Client: The target is a phosphoesterase from Alginatibacterium sediminis, and the site is a patch of helices and adjoining loops.

Target sequence: MRLFVAADIHGNFDNAELMIKAFEASGASHLLLLGDILNHGPRNAIPEGYAPAKVAQLLNQYSAQILAVRGNCDSEVDQMLLDFPILADYGQLLLGQRKVFYCHGHLYKPDDLPELASGDVFISGHSHNATAMFRGDVYLCNPGAISVQKGDSPLSYGILQASGFEVFALSDDSLFLKCQF

Starting minibinder, 69 residues: MEIEIEFLDNGPYLYLKRVEEDEEILADSEDEIIFRTAGFEFRIRGDEAEIRTRRGRVRRFKARVKIER

Modelled complex:
């Protein structure tokens, strides 16, 4: 199992195209979107190339391969434009005996985790800061943001496998962070 | 023409859509503006915006609209 994990596109069409190109080259079977897909976010500047309808049109070509959860900027208008469900607060999957809990990061947070067993994985976006570490008995993972760069974290995406989580820079697909499970 | 649409169904967050002048304008009158972008059709009348998808779904939303001609 190989998942392409991305967050915080915020309607940036140019970067959504780069993300899709990386997804197609990654060998991942599915794209996991952690929310804030189309809306610029009221606390963010409107990015150059902001085109939420074009982002929706692009993503809808991959609708059968996309898993998604609701970010704080996602609403019924966004769901109207997208051909895959986006409004679930979280999702869960099994990686062998290991539980993976995934969410946007505004309802559940790295410092306010849901119930997880030792060795489980918590994946979130929202902060726009990539993370891949073991802390307090769980793995904390964040793919970084596709749009709206913050701090020293490059725009990035993640790859989730049974063996671990890796974060790659969107600009050149170089490895930025990793953790082994 | 630049059209900015603020959809009021977003709870605490606003949705902003910008439409470039060269997109397909289907109607531009005192009563309504209809345009198509990226396979979606938007119909603006008063304080509402209606969205029609390629799959034929139609839904109306309360909206504030700013137009710069």
């Amino acid at each position: 199992m190989r998942l392409f994990v991305a967050a915080d596109i915020h309607g940036n069409f140019d970067n959504a195209e780069l993300m899709i190109k990386a997804f197609e080259a990654s060998g991942a079977s599915h794209l996991l979107l952690l929310g804030d897909i189309l809306n610029h976010g009221p606390r963010n500047a409107i990015p150059e190339g902001y085109a939420p309808a074009k982002v929706a049109q692009l993503l809808n070509q991959y609708s059968a391969q996309i898993l998604a959860v609701r970010g704080n900027c996602d609403s019924e208008v966004d769901q109207m434009l997208l051909d895959f469900p986006i409004l679930a607060d979280y999702g869960q999957l099994l990686l062998g005996q290991r539980k993976v809990f995934y969410c946007h990061g505004h309802l559940y947070k790295p410092d306010d985790l849901p119930e997880l067993a030792s060795g489980d994985v918590f994946i979130s976006g929202h902060s726009h800061n990539a993370t891949a570490m073991f802390r307090g008995d769980v793995y904390l993972c964040n793919p970084g943001a596709i749009s709206v760069q913050k701090g020293d974290s490059p725009l990035s995406y993640g790859i989730l496998q049974a063996s671990g989580f890796e974060v790659f820079a969107l600009s050149d697909d170089s490895l930025f962070l990793k953790c082994q499970f | 023409m630049e059209i900015e649409i603020e959809f009021l169904d977003n709870g605490p967050y606003l949705y902003l859509k910008r439409v470039e002048e060269d997109e397909e304008i289907l109607a531009d009158s005192e009563d309504e503006i209809i345009f198509r972008t990226a396979g979606f059709e938007f119909r603006i009348r008063g304080d509402e915006a209606e969205i029609r998808t390629r799959r034929g779904r139609v839904r109306r939303f309360k909206a504030r609209v700013k137009i710069e001609r």

How do they meet?

Consultant: Every structure and outcome here is computed rather than measured, so real binding may differ. The binder lays its strands against the target, with F7, F40, I51 and F61 covering the hydrophobic target residues V77, M80 and L81. Alongside, binder R57 and R59 form salt bridges with target D83 and E76.

Client: What does D9S+G39P+V58Y do? The original binder residues only graze target V77, Q57 and M80, respectively.

Consultant: It is predicted to be very harmful, leaving no reliable binding pose. Proline may distort the loop between binder A38 and F40, though any of the mutations could be responsible.

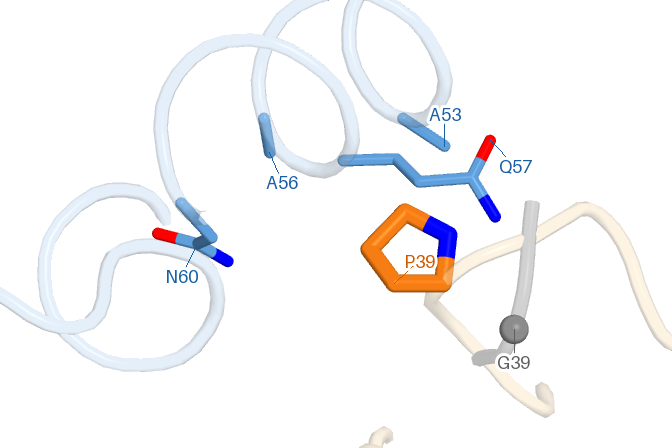
G39P is overlaid on the earlier pose, with the old residue gray, the new one orange, and target A53, A56, Q57 and N60 blue. Dashes in these pictures mark polar contacts in a single prediction; the discussion ignores those that don't recur across predictions.

Client: And A38I+F61M? Binder A38 rests against target A53, K54 and Q57, while F61 covers target E76, V77 and M80.

Consultant: This variant badly underperforms the starting design in silico and cannot be placed with confidence. Isoleucine may crowd a spot suited to alanine, or methionine may replace the flat ring poorly.

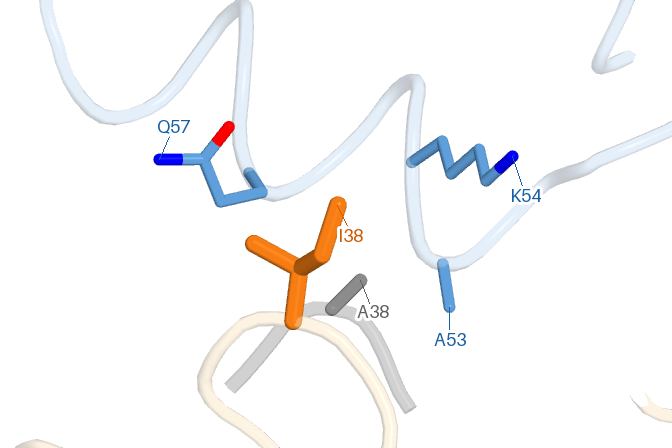
A38I is shown beside target A53, K54 and Q57.

Client: In L16I+R59Y, the leucine brushes target I46 and Y50, and the arginine pairs with target E76 and lies against M80.

Consultant: Predicted affinity is far lower, and no dependable pose emerges. Losing the positive charge opposite E76 is a plausible cause.

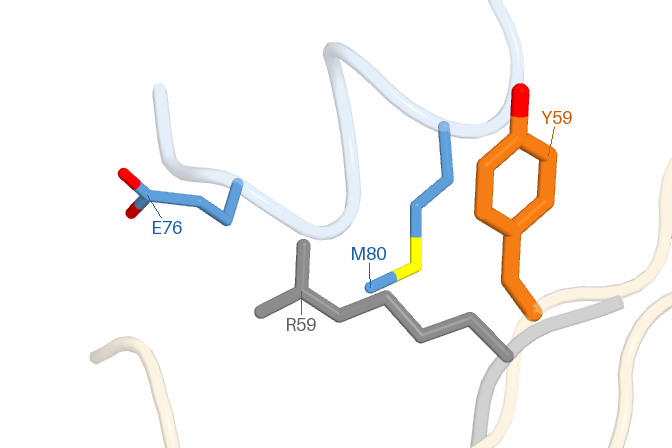
R59Y is shown with target E76 and M80.

Client: What about Y13R+K17M? Neither original residue touches the target consistently.

Consultant: The modelled interface improves, making this the current lead. Binder R13 meets target N39 and S75 and hydrogen-bonds to the C73 backbone, while M17 skims target A53. Binder Y15 gains a hydrogen bond to target D78, and binder L16 and R18 engage target Y50. Together the mutations seem to settle this loop and strand onto the target.

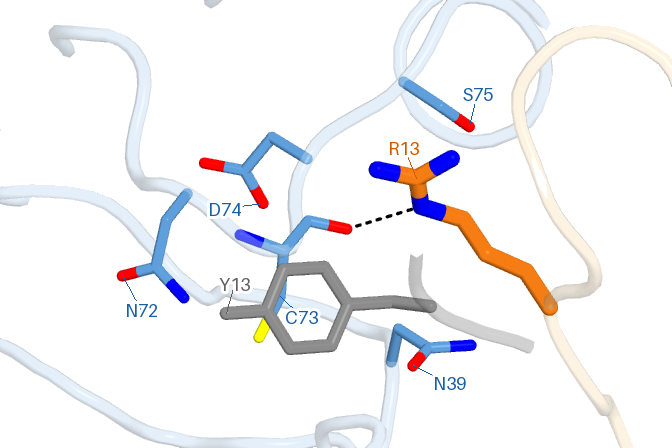
Y13R appears near target N39, C73 and S75, with the old binder laid onto the new pose.

Client: How does F7A+L14R+R55K+R59Q fare on that lead? On the target, F7 touches V77, L14 touches I46 and bonds through its backbone to N39 and Y50, and the arginines pair with D83 and E76.

Consultant: It is predicted to be very harmful. Binder A7 hardly reaches V77, R14 loses I46 and Y50, and both salt bridges disappear. The losses of packing and charge pairing probably add up.

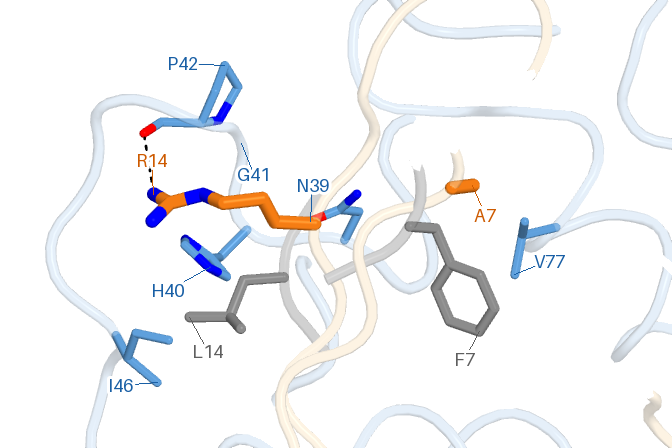
L14R and F7A are shown with target N39, I46 and V77.

Client: Consider R13F+Y15F+R18Q. These binder residues hydrogen-bond to the target's C73 backbone, D78 and Y50 backbone, respectively.

Consultant: Predicted affinity is higher, and the variant becomes the current lead. Those hydrogen bonds go, but binder F13 lies against target P42, N72 and C73, and F15 nestles among target L38, N39, P52, V77, D78 and L81. Binder N10 also gains hydrogen bonds to target S75 and E76. Shedding the hydroxyl may let ring 15 sit deeper in a partly hydrophobic pocket, although that mutation is not isolated.

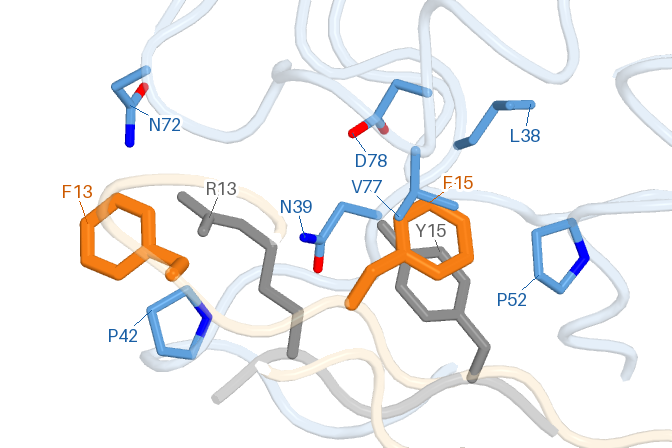
Y15F and R13F appear among target L38, P42, P52, N72 and V77, with the old binder laid onto the new pose.

Client: What of F15L+R55G? Binder F15 fills that pocket, and R55 leans on target D83.

Consultant: The modelled interface deteriorates sharply. Binder L15 keeps only target P52, G55 has no steady partner, and N10 loses its bonds to target S75 and E76. Leucine is probably too small to fill the space the ring occupies.

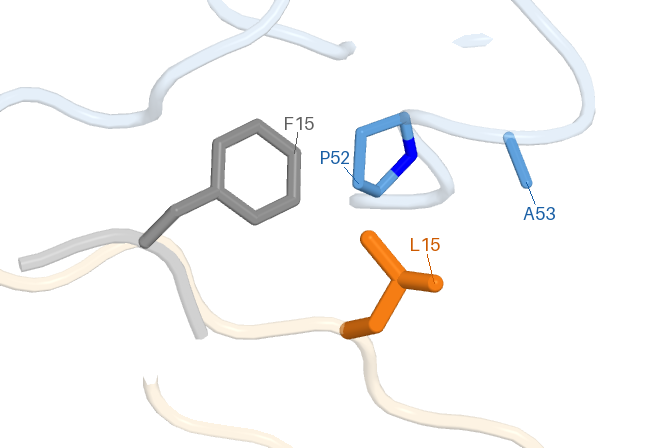
F15L appears by target P52 and A53, with the old binder laid onto the new pose.

Client: And R55H+R59K? The first arginine touches target D83, and the second pairs with E76 and rests on M80.

Consultant: The pair is predicted to be harmless but brings no clear gain, so the current lead stays. Binder K59 keeps the salt bridge and the M80 contact, while binder H55 hydrogen-bonds to D83 and R54 forms a salt bridge with it. Both acids retain suitable partners, which may explain the tolerance.

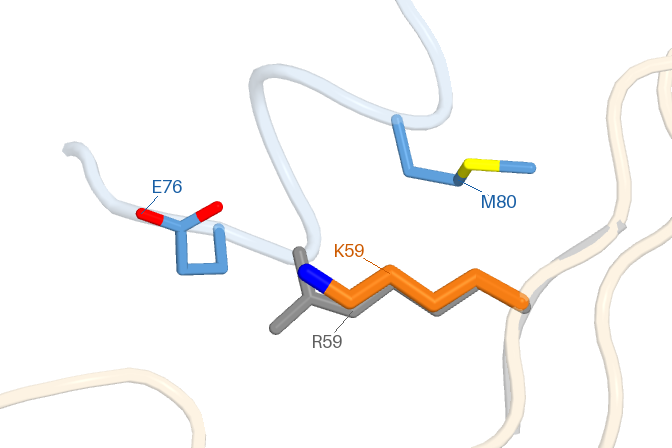
R59K is shown with target E76 and M80.

Client: Take N10T+F13Y+F15Y+Q18R. Binder N10 hydrogen-bonds along target S75 to V77, the rings sit against target N72 and in the P52 pocket, and Q18 grazes target I46 and Y50.

Consultant: It underperforms heavily in silico. Binder T10 lacks those hydrogen bonds, Y13 loses target C73, and Y15 bonds to target D78 but gives up L38, P52 and L81. Closer contact of binder R18 with I46 and Y50 apparently cannot compensate.

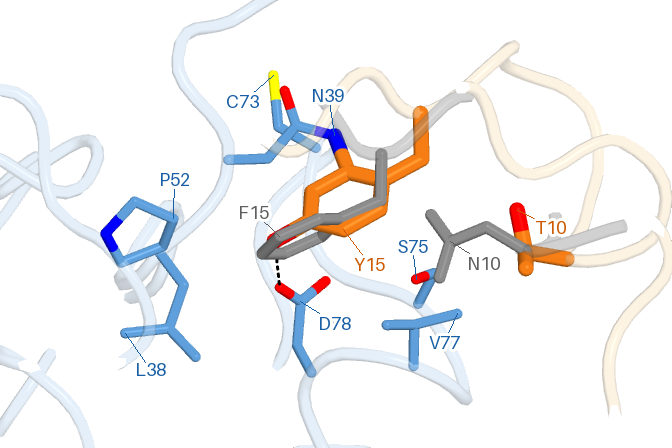
F15Y and N10T are shown with target L38, P52, S75, V77 and D78.

Client: What happens with N10Q+R57Y+R59K+F61L? Binder N10 bonds to the target backbone, the arginines pair with target D83 and E76, and F61 covers E76, V77 and M80.

Consultant: Predicted affinity is much lower, with no trustworthy pose. Since R59K is tolerated alongside R55H, the other mutations are likelier causes.

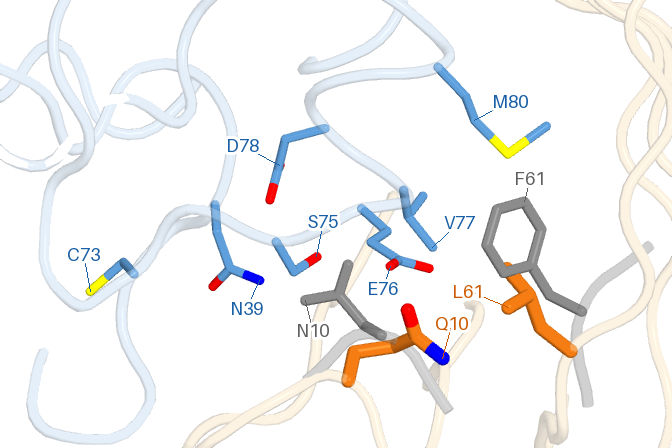
N10Q and F61L are shown with target S75, E76, V77 and M80.

Client: And F15Y+D22G+F40W? Binder F15 occupies its pocket, D22 skims target K54, and F40 sits against target A53, A56 and L81.

Consultant: This is predicted to be very harmful, and the binder finds no convincing placement. An added hydroxyl or a larger ring may overfill a snug site, but there are no reliable contacts to confirm it.

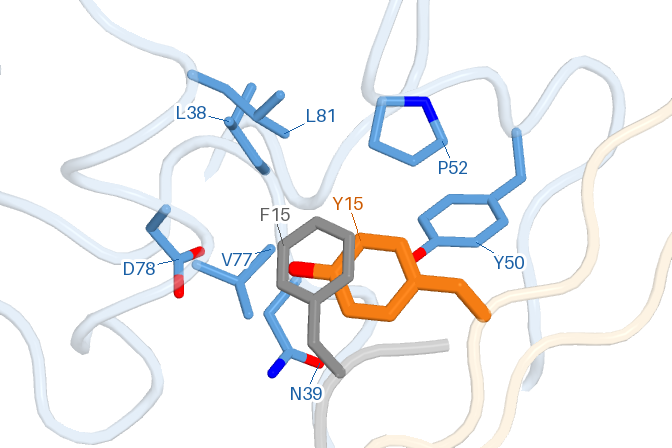
F15Y is overlaid on the earlier pose among target L38, P52, V77, D78 and L81.

Client: How about just N10G+F13Y? The asparagine bonds along target S75 to V77, and the ring touches P42, N72 and C73.

Consultant: The modelled interface deteriorates greatly. Binder Y13 keeps the same neighbors, whereas G10 retains only the backbone-to-backbone bond with target E76. That points toward the missing asparagine side chain, without clearing the tyrosine.

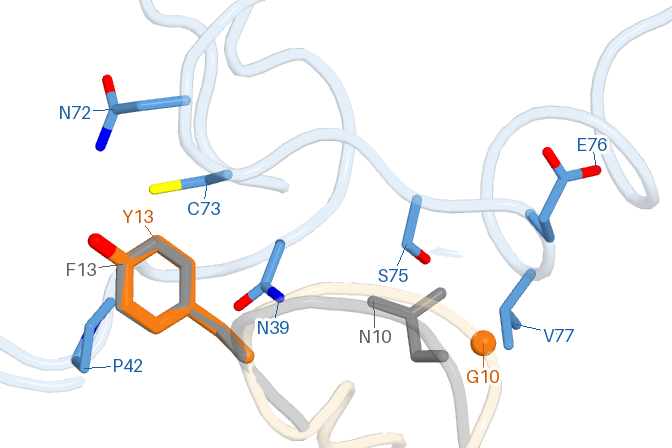
F13Y and N10G are shown with target P42, N72, C73, E76 and V77.

Client: In D22N+G39Q+R55I+R59E, the first two binder residues brush target K54 and Q57, and the arginines meet D83 and E76.

Consultant: The variant underperforms by a wide margin in silico, and its pose is uncertain. Binder E59 would put a negative charge opposite target E76, so repulsion may contribute.

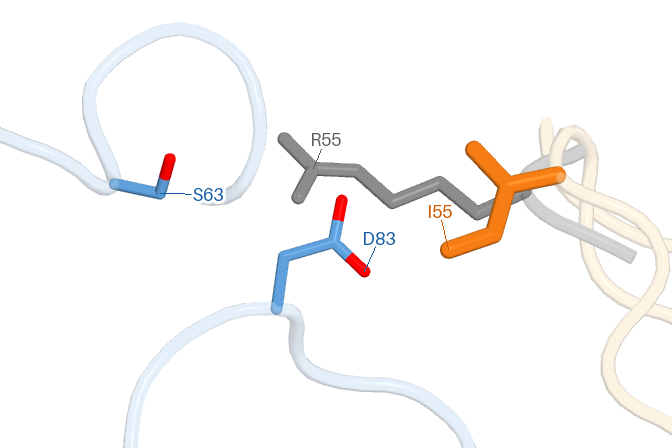
R55I is overlaid on the earlier pose near target S63 and D83.

Client: What does L16H+I33L+R54A+R55K do? Binder L16 touches target H40 and I46 and bonds through its backbone to Y50. Binder I33 and R54 have no steady partners, and R55 touches target D83.

Consultant: It is predicted to be helpful and becomes the current lead. Binder H16 keeps I46 and Y50, K55 stays on D83, and R57 gains a hydrogen bond to the target L82 backbone. However, binder N10 loses its bond to target S75, and M17 leaves target A53. The contacts do not clearly explain the gain.

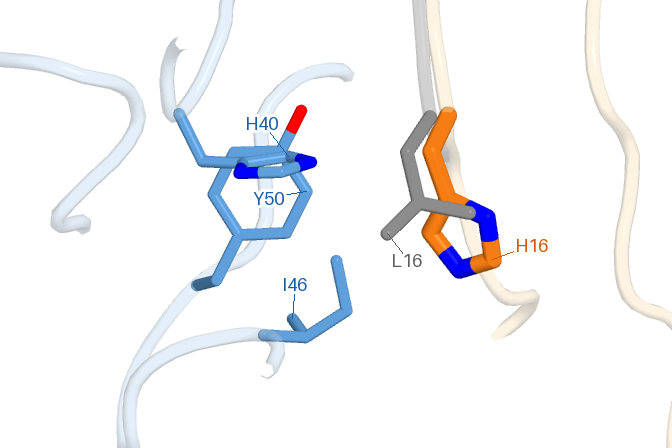
L16H is shown with target H40, I46 and Y50.

Client: From there, what about N10Q+H16F+F40Y? On the target, N10 bonds to E76 and V77, H16 meets I46 and Y50, and F40 covers A53, A56 and L81.

Consultant: Predicted affinity is far lower. Binder Y40 adds hydrogen bonds to target N60 and the L81 backbone, and F16 keeps the same partners. But binder Q10 loses the backbone-to-backbone bond with E76, and binder I51 and R57 slip off target M80. The new bonds may come at the cost of close packing.

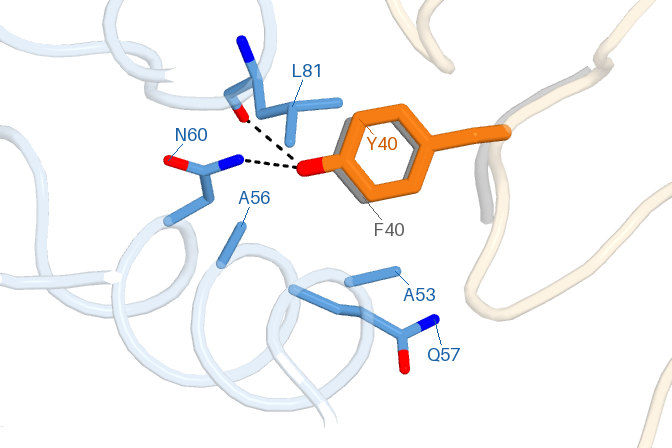
F40Y is shown with target A53, A56, N60 and L81.

Client: And F7M+G11Q+H16W? Binder F7 touches target V77, G11 grazes target S75, and H16 rests on target I46.

Consultant: The modelled interface deteriorates severely. Binder M7 extends to target E76 and M80, Q11 has no steady contact, and W16 trades I46 for target H40. Binder N10 loses its bonds to E76 and V77, perhaps because replacing the neighboring glycine reshapes the loop.

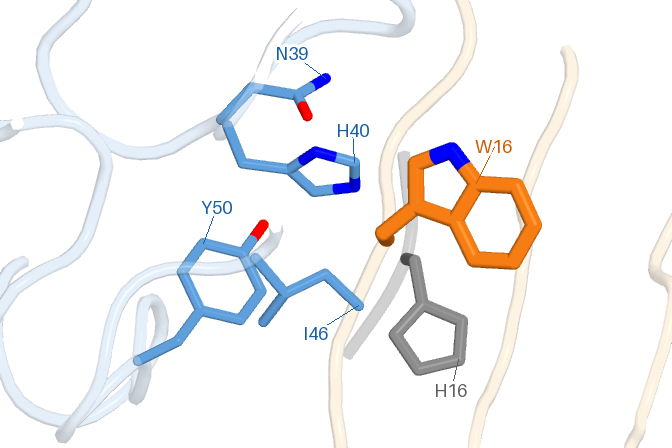
H16W is shown with target N39, H40, I46 and Y50.

Client: Consider F13V+F40Y+K55M+R57M. Binder F13 touches target N72 and C73, and F40 covers target A53, A56 and L81. Both basic residues meet target D83, with R57 also bonding to the M80 and L82 backbone.

Consultant: It is predicted to be very harmful. Binder Y40 again bonds to target N60 and L81, but V13 shifts to target S75, N10 loses hydrogen bonds, and neither methionine engages D83. Removing that acid's charged partners probably contributes.

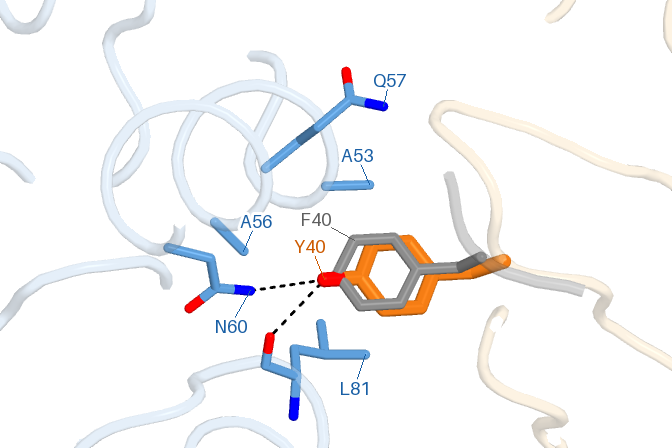
F40Y is shown beside target A53, A56, Q57, N60 and L81.

Client: What about Q18V+R57G? Binder Q18 only skims target Y50, while R57 engages target M80, L82 and D83.

Consultant: Predicted affinity is much lower. Binder V18 still skims Y50, but G57 hardly reaches M80, and N10 loses its backbone-to-backbone bond with target E76. Losing the arginine's salt bridge and hydrogen bonds is the likelier cause.

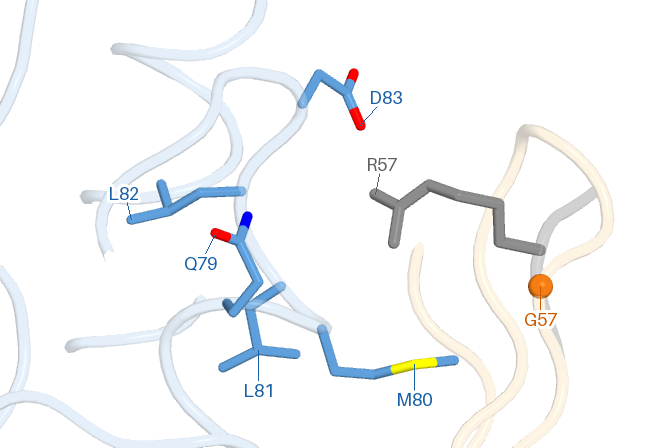
R57G is shown with target M80, L82 and D83.

Client: Which design comes out best overall?

Consultant: The current lead, whose predicted affinity is far higher than the starting design's and whose interface is modelled with confidence. It carries Y13F+Y15F+L16H+K17M+R18Q+I33L+R54A+R55K.

Final sequence: MEIEIEFLDNGPFLFHMQVEEDEEILADSEDELIFRTAGFEFRIRGDEAEIRTAKGRVRRFKARVKIER

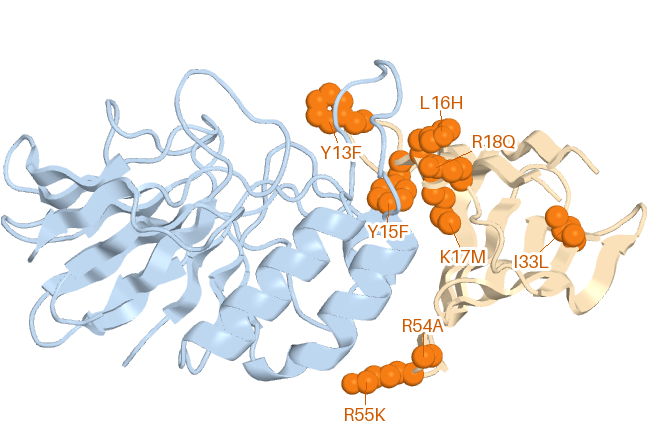
The final complex shows the target in pale blue and the binder in pale orange, with side chains that differ from the start as orange spheres.

Client: So what does this target want from a binder?

Consultant: The mutations come in groups, so single-position preferences are inferences. The predictions favor a hydrophobic center, with binder F15 in the pocket lined by target L38, P52, V77 and L81, and binder F7, F40, I51 and F61 over the V77, M80 and L81 patch. They also favor binder F13 against target N72 and C73, and a small residue such as A38 beside target A53 and Q57.

Around that center, they favor specific polar partners: binder N10 for the backbone of target E76 and V77, R57 for target D83 and the nearby backbone, and arginine or lysine at 59 for target E76. The binder backbone at 14 and 16 adds hydrogen bonds to target N39 and Y50.

They disfavor variants that shrink the aromatic residues, replace N10, or remove the positive charge at 57 or 59. They also disfavor those with tyrosine in place of phenylalanine at 13, 15 or 40, even where the hydroxyl gains a hydrogen bond.